Student: The target is the bacterial CdiA-CT RNase A domain-containing protein from Anaerobutyricum hallii.

Target sequence: MNERYEIQRELKKFFEKITLDNCGHLLQNHINKTEEQLKNRLKNNQKLEIVSSFYGSKAAIMQHIKDDLLSEDCLEQLTDYFLDQEWKDSYFLYFPIPEDIKAIAYSSSNKHNWDKGNLKCEEYIIIVKKAKNYIYSGKWTITSIFPFPVGFSCWSY

Starting minibinder: QEEVRARIRALILRAARRIRAILDDFDDDDDDDDDDADELDSKILRVLMELVAEFRAQFSPEHHAEFKEQMRAAFRRRR

Computed backbone of the complex, before any changes:
């Protein structure tokens, strides 16, 4: 049994068991946030320029994210990332949002158009980071998952 | 068509270098706060929004497949 197979098996075990609580601020900031909540985040934190949220059943959204993380292409990318001992930086994953999951965003640079509507999100991003303190079998964390407002699906074709 | 591919590559590689620089600033902090992750996300989103806007301003929809291929290549770690 080679090292790549072992790592893919451990990745599968980890992703099959993840919950919304293990996905950075996904539940807190990016699921079912009202448009007023999104706008208020921008008003109250000048460091933020864009806020976004998925809409729908929490279970359906989480299952879609799990399906993307468990895809063959994603597992291969993350296996390469984990095997590369010199790769210290976070890893950036990029996925289309399926049409049955709605996601929107607001931008602080576009406040004059907020009353005309929100920005649609067609893609989402997952950021993964290798754990600094390897106390347990898990040697990485999901840092961020969020919808991306400028629609250009790199995976929809 | 080789000129178009090279122009698309140049746009994407510039954005990838900007994202790399953002990540380098944050990746080795021992005391990272979860609030700093929101700031990181916002900086990355700005770079991606600018990239897509530049691409749409310069290229027609027929070039979307080439852009996607090069996005995948640019954001994979290379040795």
């Amino acid at each position: 049994m080679n090292e790549r197979y072992e790592i893919q098996r451990e990745l599968k075990k980890f992703f099959e068991k993840i919950t919304l609580d293990n996905c950075g601020h996904l539940l807190q900031n990016h699921i079912n946030k009202t448009e007023e909540q999104l706008k208020n985040r921008l008003k109250n934190n000048q460091k933020l320029e864009i806020v976004s949220s998925f809409y729908g059943s929490k279970a359906a959204i989480m299952q879609h994210i799990k399906d993307d993380l468990l895809s063959e292409d994603c597992l291969e990318q993350l296996t390469d990332y984990f095997l590369d001992q010199e790769w210290k930086d976070s890893y950036f994953l990029y996925f289309p949002i399926p049409e049955d999951i709605k996601a929107i965003a607001y931008s602080s640079s576009n406040k004059h158009n907020w009353d005309k509507g929100n920005l649609k999100c067609e893609e989402y991003i997952i950021i993964v980071k290798k754990a600094k303190n390897y106390i347990y079998s898990g040697k990485w964390t999901i840092t961020s998952i969020f919808p991306f407002p400028v629609g250009f699906s790199c995976w929809s074709y | 068509q080789e000129e178009v591919r090279a122009r698309i590559r140049a746009l994407i590689l510039r954005a990838a270098r900007r994202i790399r620089a953002i990540l380098d600033d944050f990746d080795d902090d021992d005391d990272d706060d979860d609030d700093d992750a929101d700031e990181l996300d916002s900086k990355i989103l700005r770079v991606l929004m600018e990239l897509v806007a530049e691409f749409r301003a310069q290229f027609s929809p027929e070039h979307h497949a080439e852009f996607k291929e090069q996005m995948r290549a640019a954001f994979r770690r290379r040795r």

All structures and outcomes here are computed from modelled interfaces, not measured.

What does Ser42Glu in the binder do?

Tutor: It ranks about level with the start. Ser42, in helix 2, rests against the target's Leu48 and hydrogen-bonds to its Glu49 backbone. Glutamate adds packing on Glu49 and a bond to the target's Ile50 backbone, but placing like charges together may cancel the benefit. Serine stays.

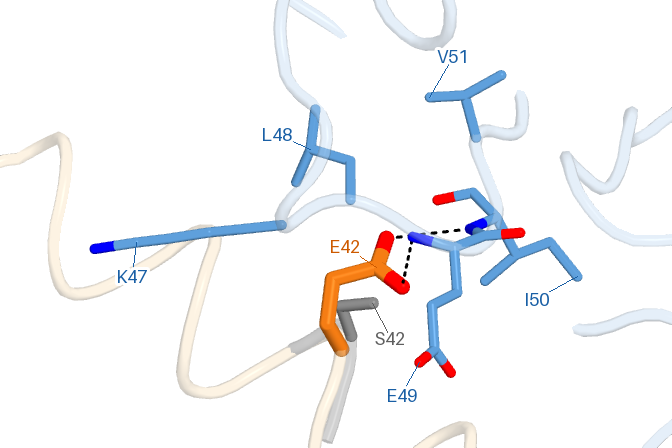
Ser42Glu, with the old side chain gray, the new one orange, and target residues including Leu48, Glu49 and Ile50 blue. Each close-up shows one of several predicted models, with close polar atoms joined by dashes; the description keeps to bonds found in a majority of the models.

Student: And Glu39Val, in the same helix?

Tutor: There is no clear predicted change, so it is not kept. A salt bridge to the target's Lys47 becomes packing against that lysine, suggesting that the charge pair is dispensable.

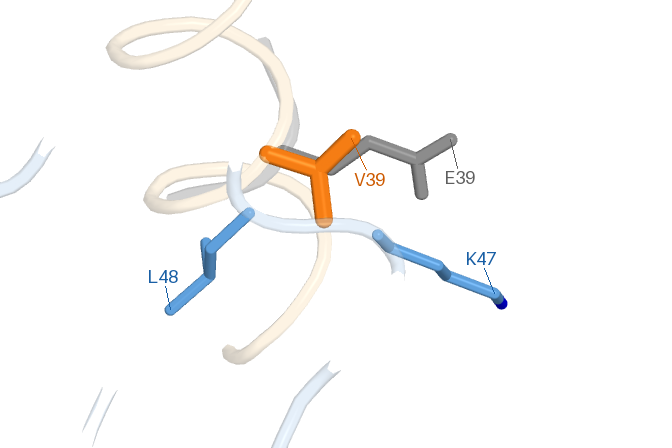
Glu39Val beside target Lys47 and Leu48.

Student: What about Asp27Gly with Ala37Met?

Tutor: The pair scores much like the start and is set aside. In helix 1, glycine gives up packing on the target's Asp89 and a bond to its Ser90 backbone, but also removes a negative charge near Asp89. In helix 2, Met37 gains packing on the target's Thr143. These effects may offset one another.

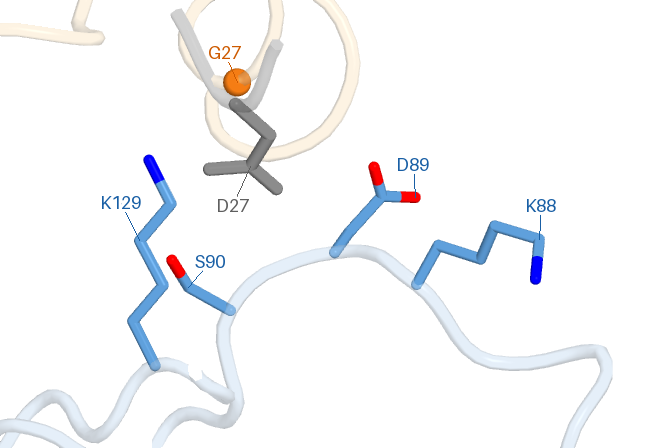
Asp27Gly near target Asp89, Ser90 and Lys129.

Student: How does Phe75Leu fare?

Tutor: It ranks worse than the start. Phe75, in helix 3, lies against the target's Phe92, and the smaller leucine may be a poor replacement for an aromatic ring there. The variant cannot be placed reliably on the target, so its own contacts are unknown.

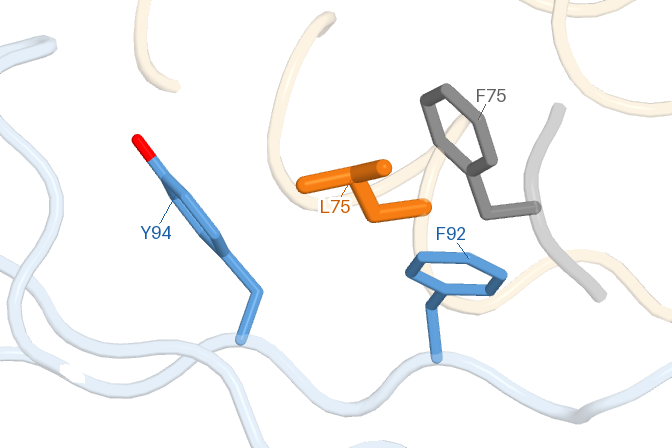
Phe75Leu with target Phe92 and Tyr94.

Student: What happens with Arg77Lys and Arg79Glu?

Tutor: The ranking hardly moves, and the start remains the best design so far. Both sit in the binder's tail. Arg77 only grazes the target's Tyr91, while Arg79 and both replacements make no lasting contact, which probably explains why even a charge reversal is tolerated.

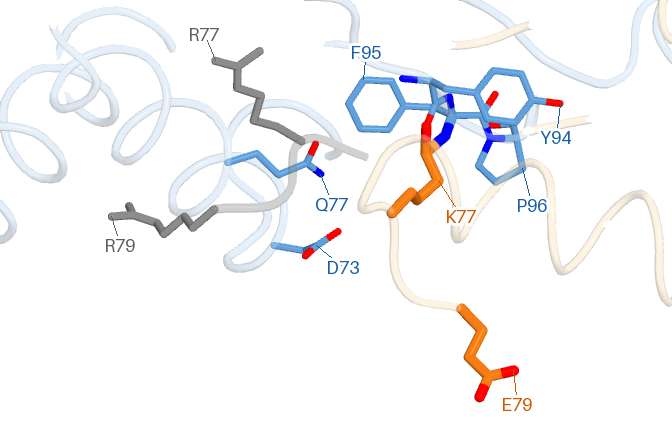
Arg77Lys and Arg79Glu, with the old binder overlaid on the new pose and target Asp73, Gln77 and Tyr94 shown.

Student: And Ser42Trp?

Tutor: It underperforms the start in silico, and its binding geometry is uncertain. Serine and glutamate both fit beside the target's Leu48 and Glu49, so the bulky, rigid indole may lack room or miss the backbone hydrogen bonds they make.

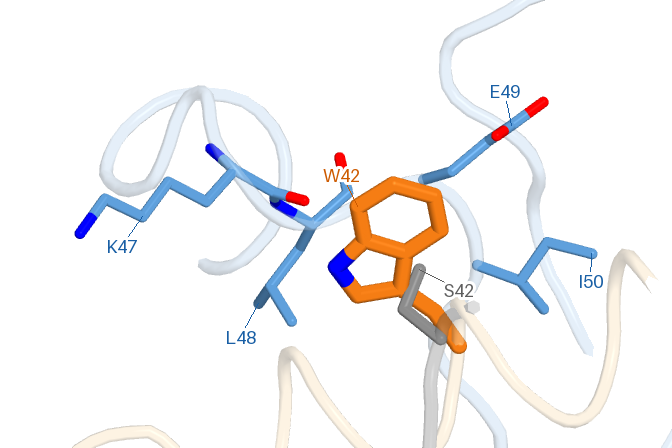
Ser42Trp near target Leu48, Glu49 and Ile50.

Student: What does Lys68Tyr do?

Tutor: It is a poorer predicted binder than the start. Lys68, in helix 3, has no consistent target partner at this stage, and the variant has no dependable pose, so the contacts do not explain the loss.

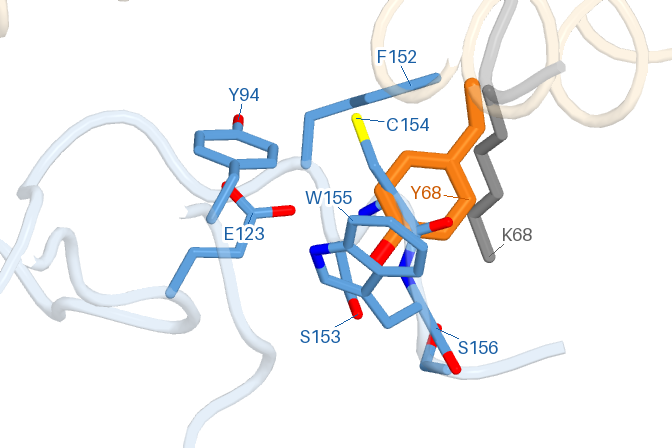
Lys68Tyr overlaid on the earlier design's pose, with target Tyr94, Glu123 and Phe152.

Student: How about His63Asp with Arg78Gln?

Tutor: This variant ranks better and becomes the best design so far. Arg78, in the tail, has no stable contact, whereas Gln78 nestles against the target's Trp87, Tyr91 and Phe92 and hydrogen-bonds to the Phe92 backbone. A neutral amide suits an exposed strand backbone because it can both donate and accept hydrogen bonds. Position 63, in helix 3, has no steady partner either way. Gln78 is thus the likelier cause, though no variant separates the two.

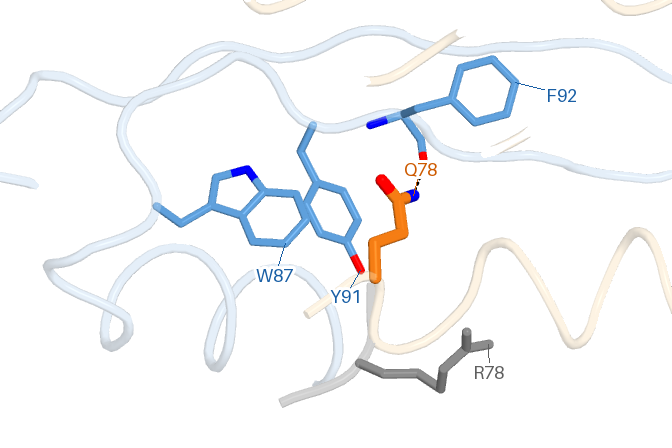
Arg78Gln, with the old binder overlaid on the new pose, beside target Trp87, Tyr91 and Phe92.

Student: On that background, what does Arg20Tyr do?

Tutor: It scores about the same, so arginine stays. Arg20, in helix 1, touches the target's Trp87 and forms a salt bridge with its Asp89. Tyrosine instead packs against the target's Phe92 and bonds to its backbone, while some polar contacts elsewhere disappear. The trade appears roughly even.

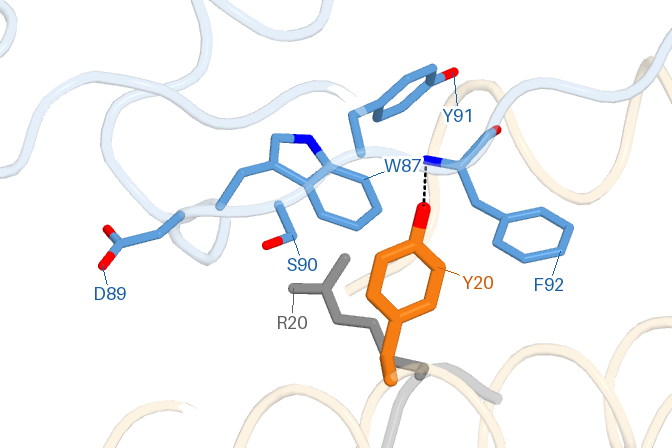
Arg20Tyr among target Trp87, Asp89 and Phe92.

Student: And Asp35Pro with Arg56Tyr?

Tutor: Neither a gain nor a loss is predicted, and these helix 2 substitutions are dropped. Asp35 scarcely reaches the target, but Arg56 lies against its Phe152, Trp155 and Tyr157 and bonds to the Trp155 backbone. Neither replacement holds a contact, and the binder's Phe55 and His64 lose their packing on Phe152. The contacts do not explain why this costs so little.

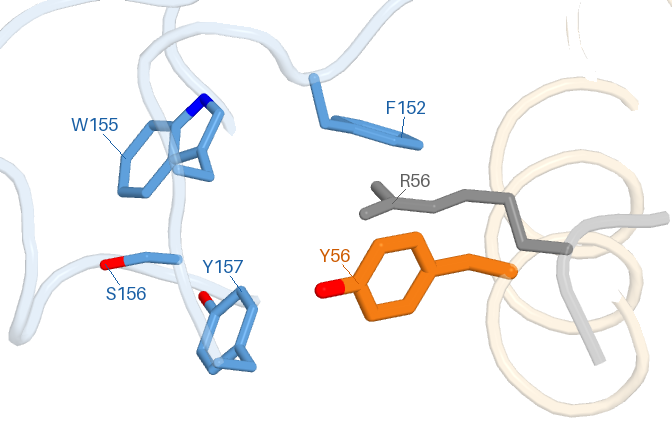
Arg56Tyr near target Phe152, Trp155 and Tyr157.

Student: What about Leu45Met?

Tutor: It scores above the best design so far and is carried forward. Both side chains reach from helix 2 to the target's Ile50, Phe146 and Phe148. With the partners unchanged, the longer, more flexible methionine may simply fit this hydrophobic patch better. The binder's Phe67 also gains packing on the target's Val150.

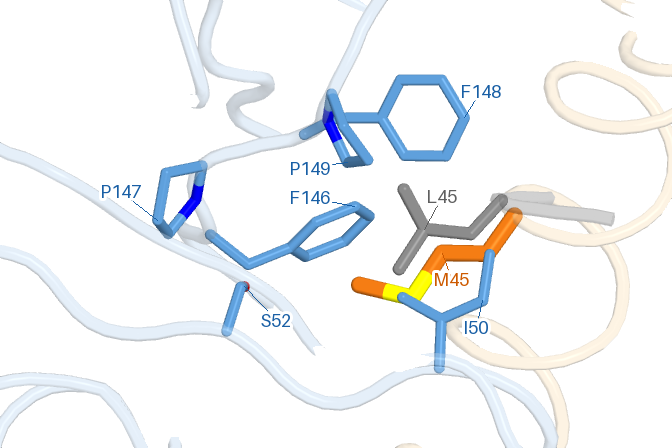
Leu45Met against target Ile50, Phe146 and Phe148.

Student: How do Arg46Lys and His64Tyr fare together?

Tutor: They leave the ranking about where it is and are not kept. Lys46, in helix 2, preserves the salt bridge to the target's Glu49. In helix 3, His64 only brushes the target's Gly151, while tyrosine bonds to that backbone and packs against Gly151 and neighbouring Phe152. Losing the contact between binder Phe67 and target Val150 may offset this.

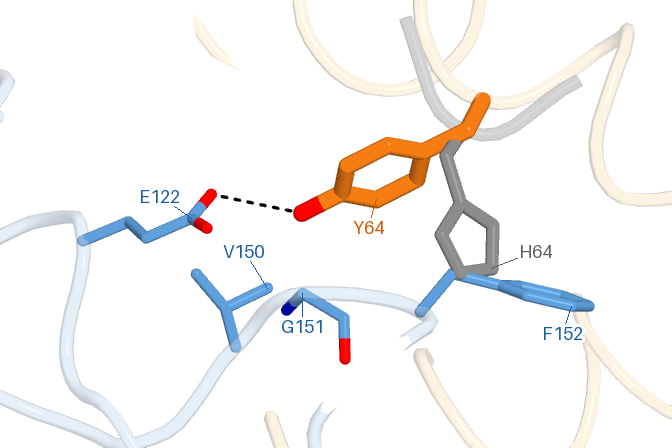
His64Tyr beside target Val150, Gly151 and Phe152.

Student: And Met49Val?

Tutor: That is a predicted loss. Met49, in helix 2, spans the target's Ile50 and Trp155, whereas valine reaches only Ile50. The binder's Ile44 also loses its packing on the target's Ile127. A short, beta-branched side chain probably lacks the reach needed here, and it is less suited to a helix.

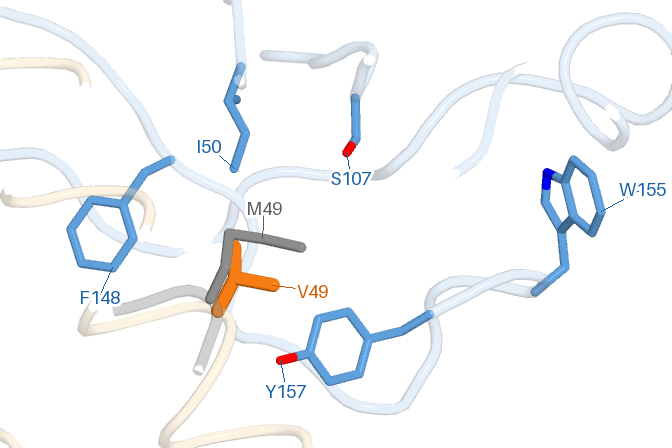
Met49Val with target Ile50, Phe148 and Trp155.

Student: What does Val52Gln do?

Tutor: It roughly ties with the best design so far, so valine stays. Glutamine keeps this helix 2 position against the target's Val150 and adds packing and a hydrogen bond to its Trp155. The site seems to tolerate a polar group without rewarding it.

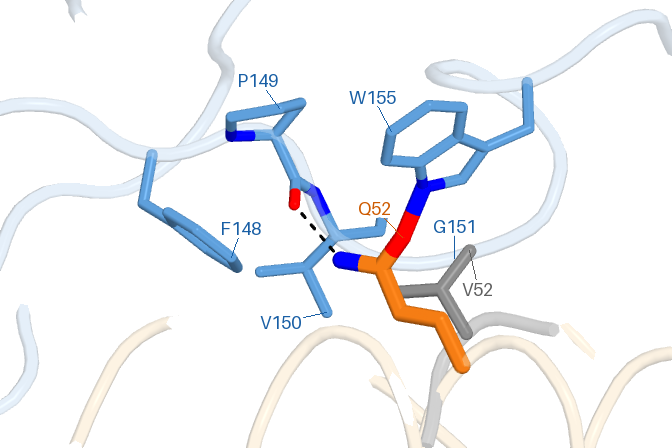
Val52Gln near target Val150 and Trp155.

Student: What about Leu48Ile with Met71Tyr?

Tutor: The variant ranks worse. Ile48, in helix 2, still meets the target's Phe148. Tyr71, in helix 3, keeps the contact with the target's Tyr94 and adds its Phe152 and Trp155. However, binder Arg20 loses its bond to the target's Ser90 backbone, and binder Lys68 its salt bridge to the target's Glu122. The new shapes may disturb the wider fit, but this pair alone cannot show which is responsible.

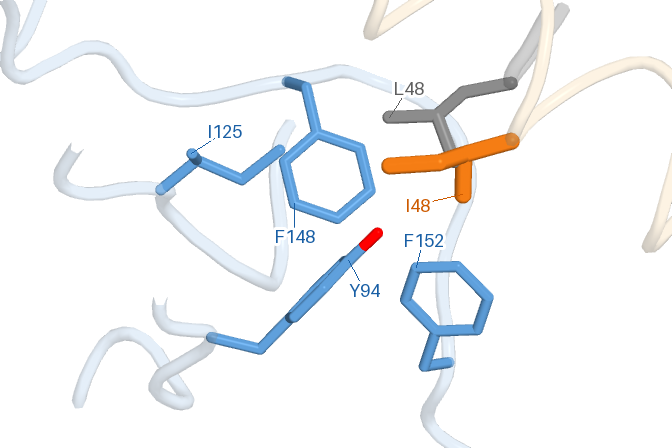
Leu48Ile among target Tyr94, Ile125 and Phe148.

Student: And Asp41Glu with Ala53Gln?

Tutor: This is a large predicted gain, and both helix 2 substitutions are carried forward. The binder's Asp41 hydrogen-bonds to the target's Ser144 and rests on its Phe146. Glutamate keeps both contacts and, being one methylene longer, adds a hydrogen bond to the target's His30 and a salt bridge to the target's Arg41. Helix 1 gains contacts too, including a bond from binder Arg20 to target Tyr81. Ala53 has no steady partner and Gln53 only skims the target's Ser109, so Glu41 probably matters more, although it is not tested alone.

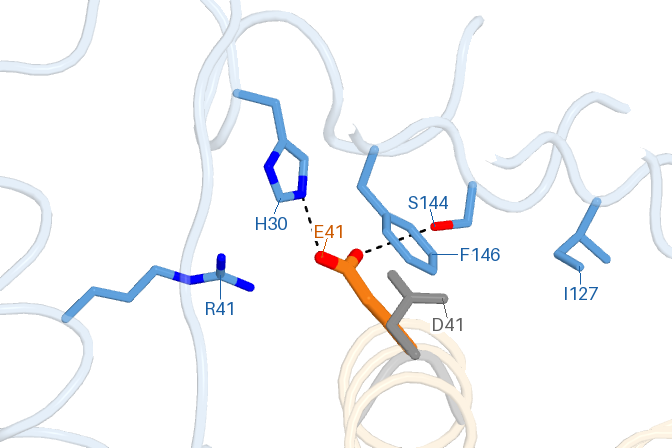
Asp41Glu with target His30, Arg41, Ser144 and Phe146.

Student: What does Met71Tyr do by itself on this design?

Tutor: It scores far below the best design so far. Tyrosine retains methionine's contact with the target's Tyr94 and adds its Phe152, but the binder shifts, and its Arg20 loses hydrogen bonds to the target's Tyr81 and Ser90. The rigid ring may fit only by displacing the binder.

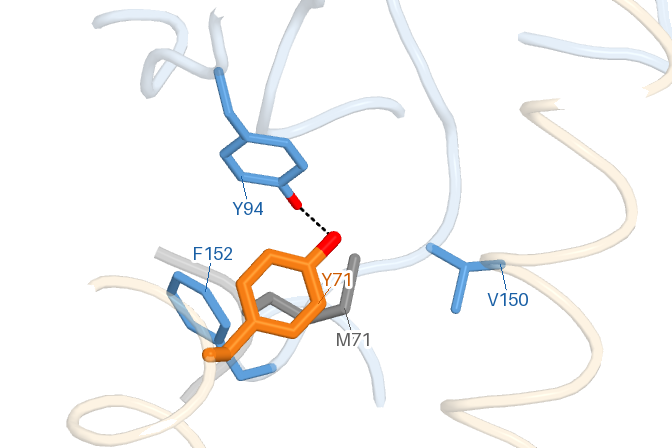
Met71Tyr beside target Tyr94, Val150 and Phe152.

Student: And Leu48Ile by itself?

Tutor: It is a poorer predicted binder. Leucine touches the target's Ile125 and Phe148, while isoleucine keeps only Phe148. The pose moves, and the binder's Arg20 loses the same bonds. Since the two residues are isomers, the position of the branch seems to matter.

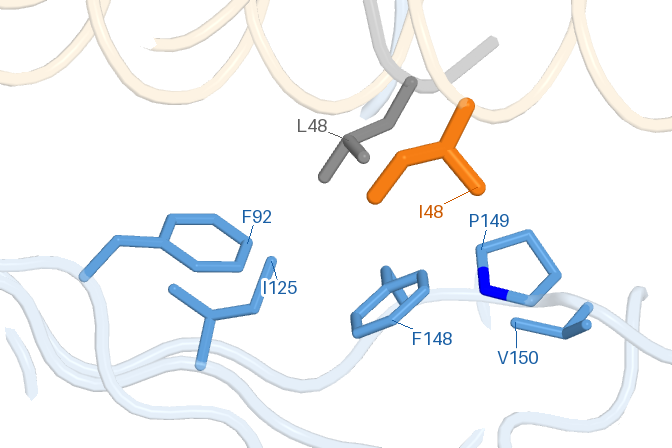
Leu48Ile near target Phe92, Ile125 and Phe148.

Student: How about Glu41Pro with Met71Arg?

Tutor: It ranks far worse. Proline still touches the target's Phe146 but loses the polar links to its His30, Arg41 and Ser144, and may distort helix 2. Arg71 swaps packing on the target's Tyr94 for a hydrogen bond, adding a salt bridge to target Glu123 and packing on target Val150. The binder also shifts. Either substitution, or both, could be responsible.

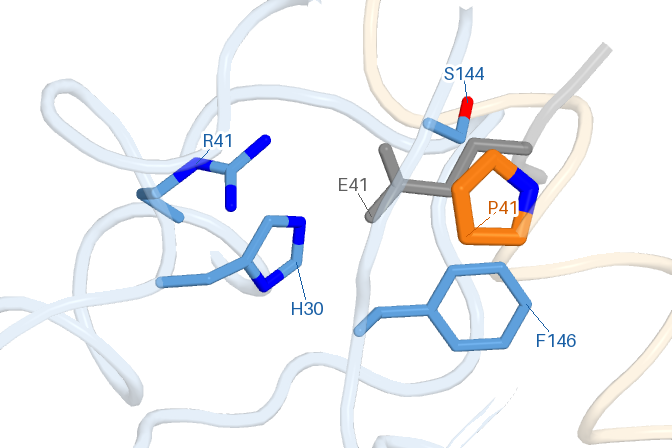
Glu41Pro with target His30, Arg41, Ser144 and Phe146.

Student: Which design is best overall?

Tutor: The one carrying Asp41Glu, Leu45Met, Ala53Gln, His63Asp and Arg78Gln. It ranks far better than the start, and its interface is predicted with confidence.

Final sequence: QEEVRARIRALILRAARRIRAILDDFDDDDDDDDDDADELESKIMRVLMELVQEFRAQFSPEDHAEFKEQMRAAFRRQR

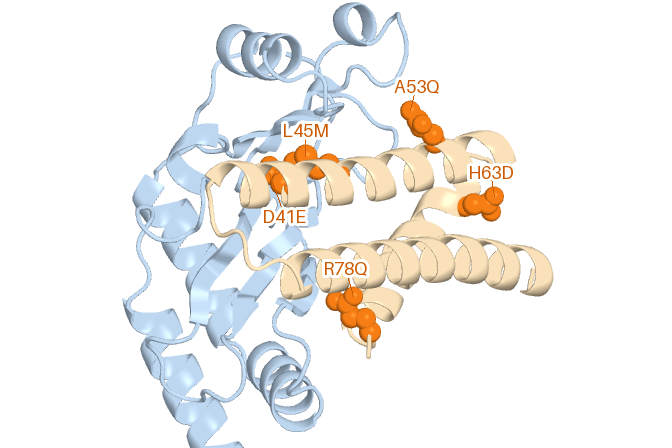
The final complex, with the target pale blue, the binder pale orange, and side chains that differ from the start as orange spheres.

Student: What does this target want from a binder?

Tutor: The predictions favor a closely fitted hydrophobic face with polar anchors. On helix 2, that means flexible methionines at 45 and 49 over the target's Ile50, Phe146 and Phe148, and leucine at 48 against its Ile125 and Phe148. On helix 3, Met71 and aromatic Phe75 cover the target's Tyr94 and Phe92. The likely anchors, each inferred from paired substitutions, are glutamate at 41, reaching the target's His30, Arg41 and Ser144, and glutamine at 78, bonding to its Phe92 backbone.

The predictions disfavor beta-branched replacements at binder positions 48 and 49, tryptophan at 42, tyrosine at 68 or 71, leucine at 75, and Pro41 combined with Arg71. Positions 20, 39, 52, 77 and 79 tolerate the substitutions tried. Extra local contacts appear worthwhile only when they preserve the fit of the rest of the interface.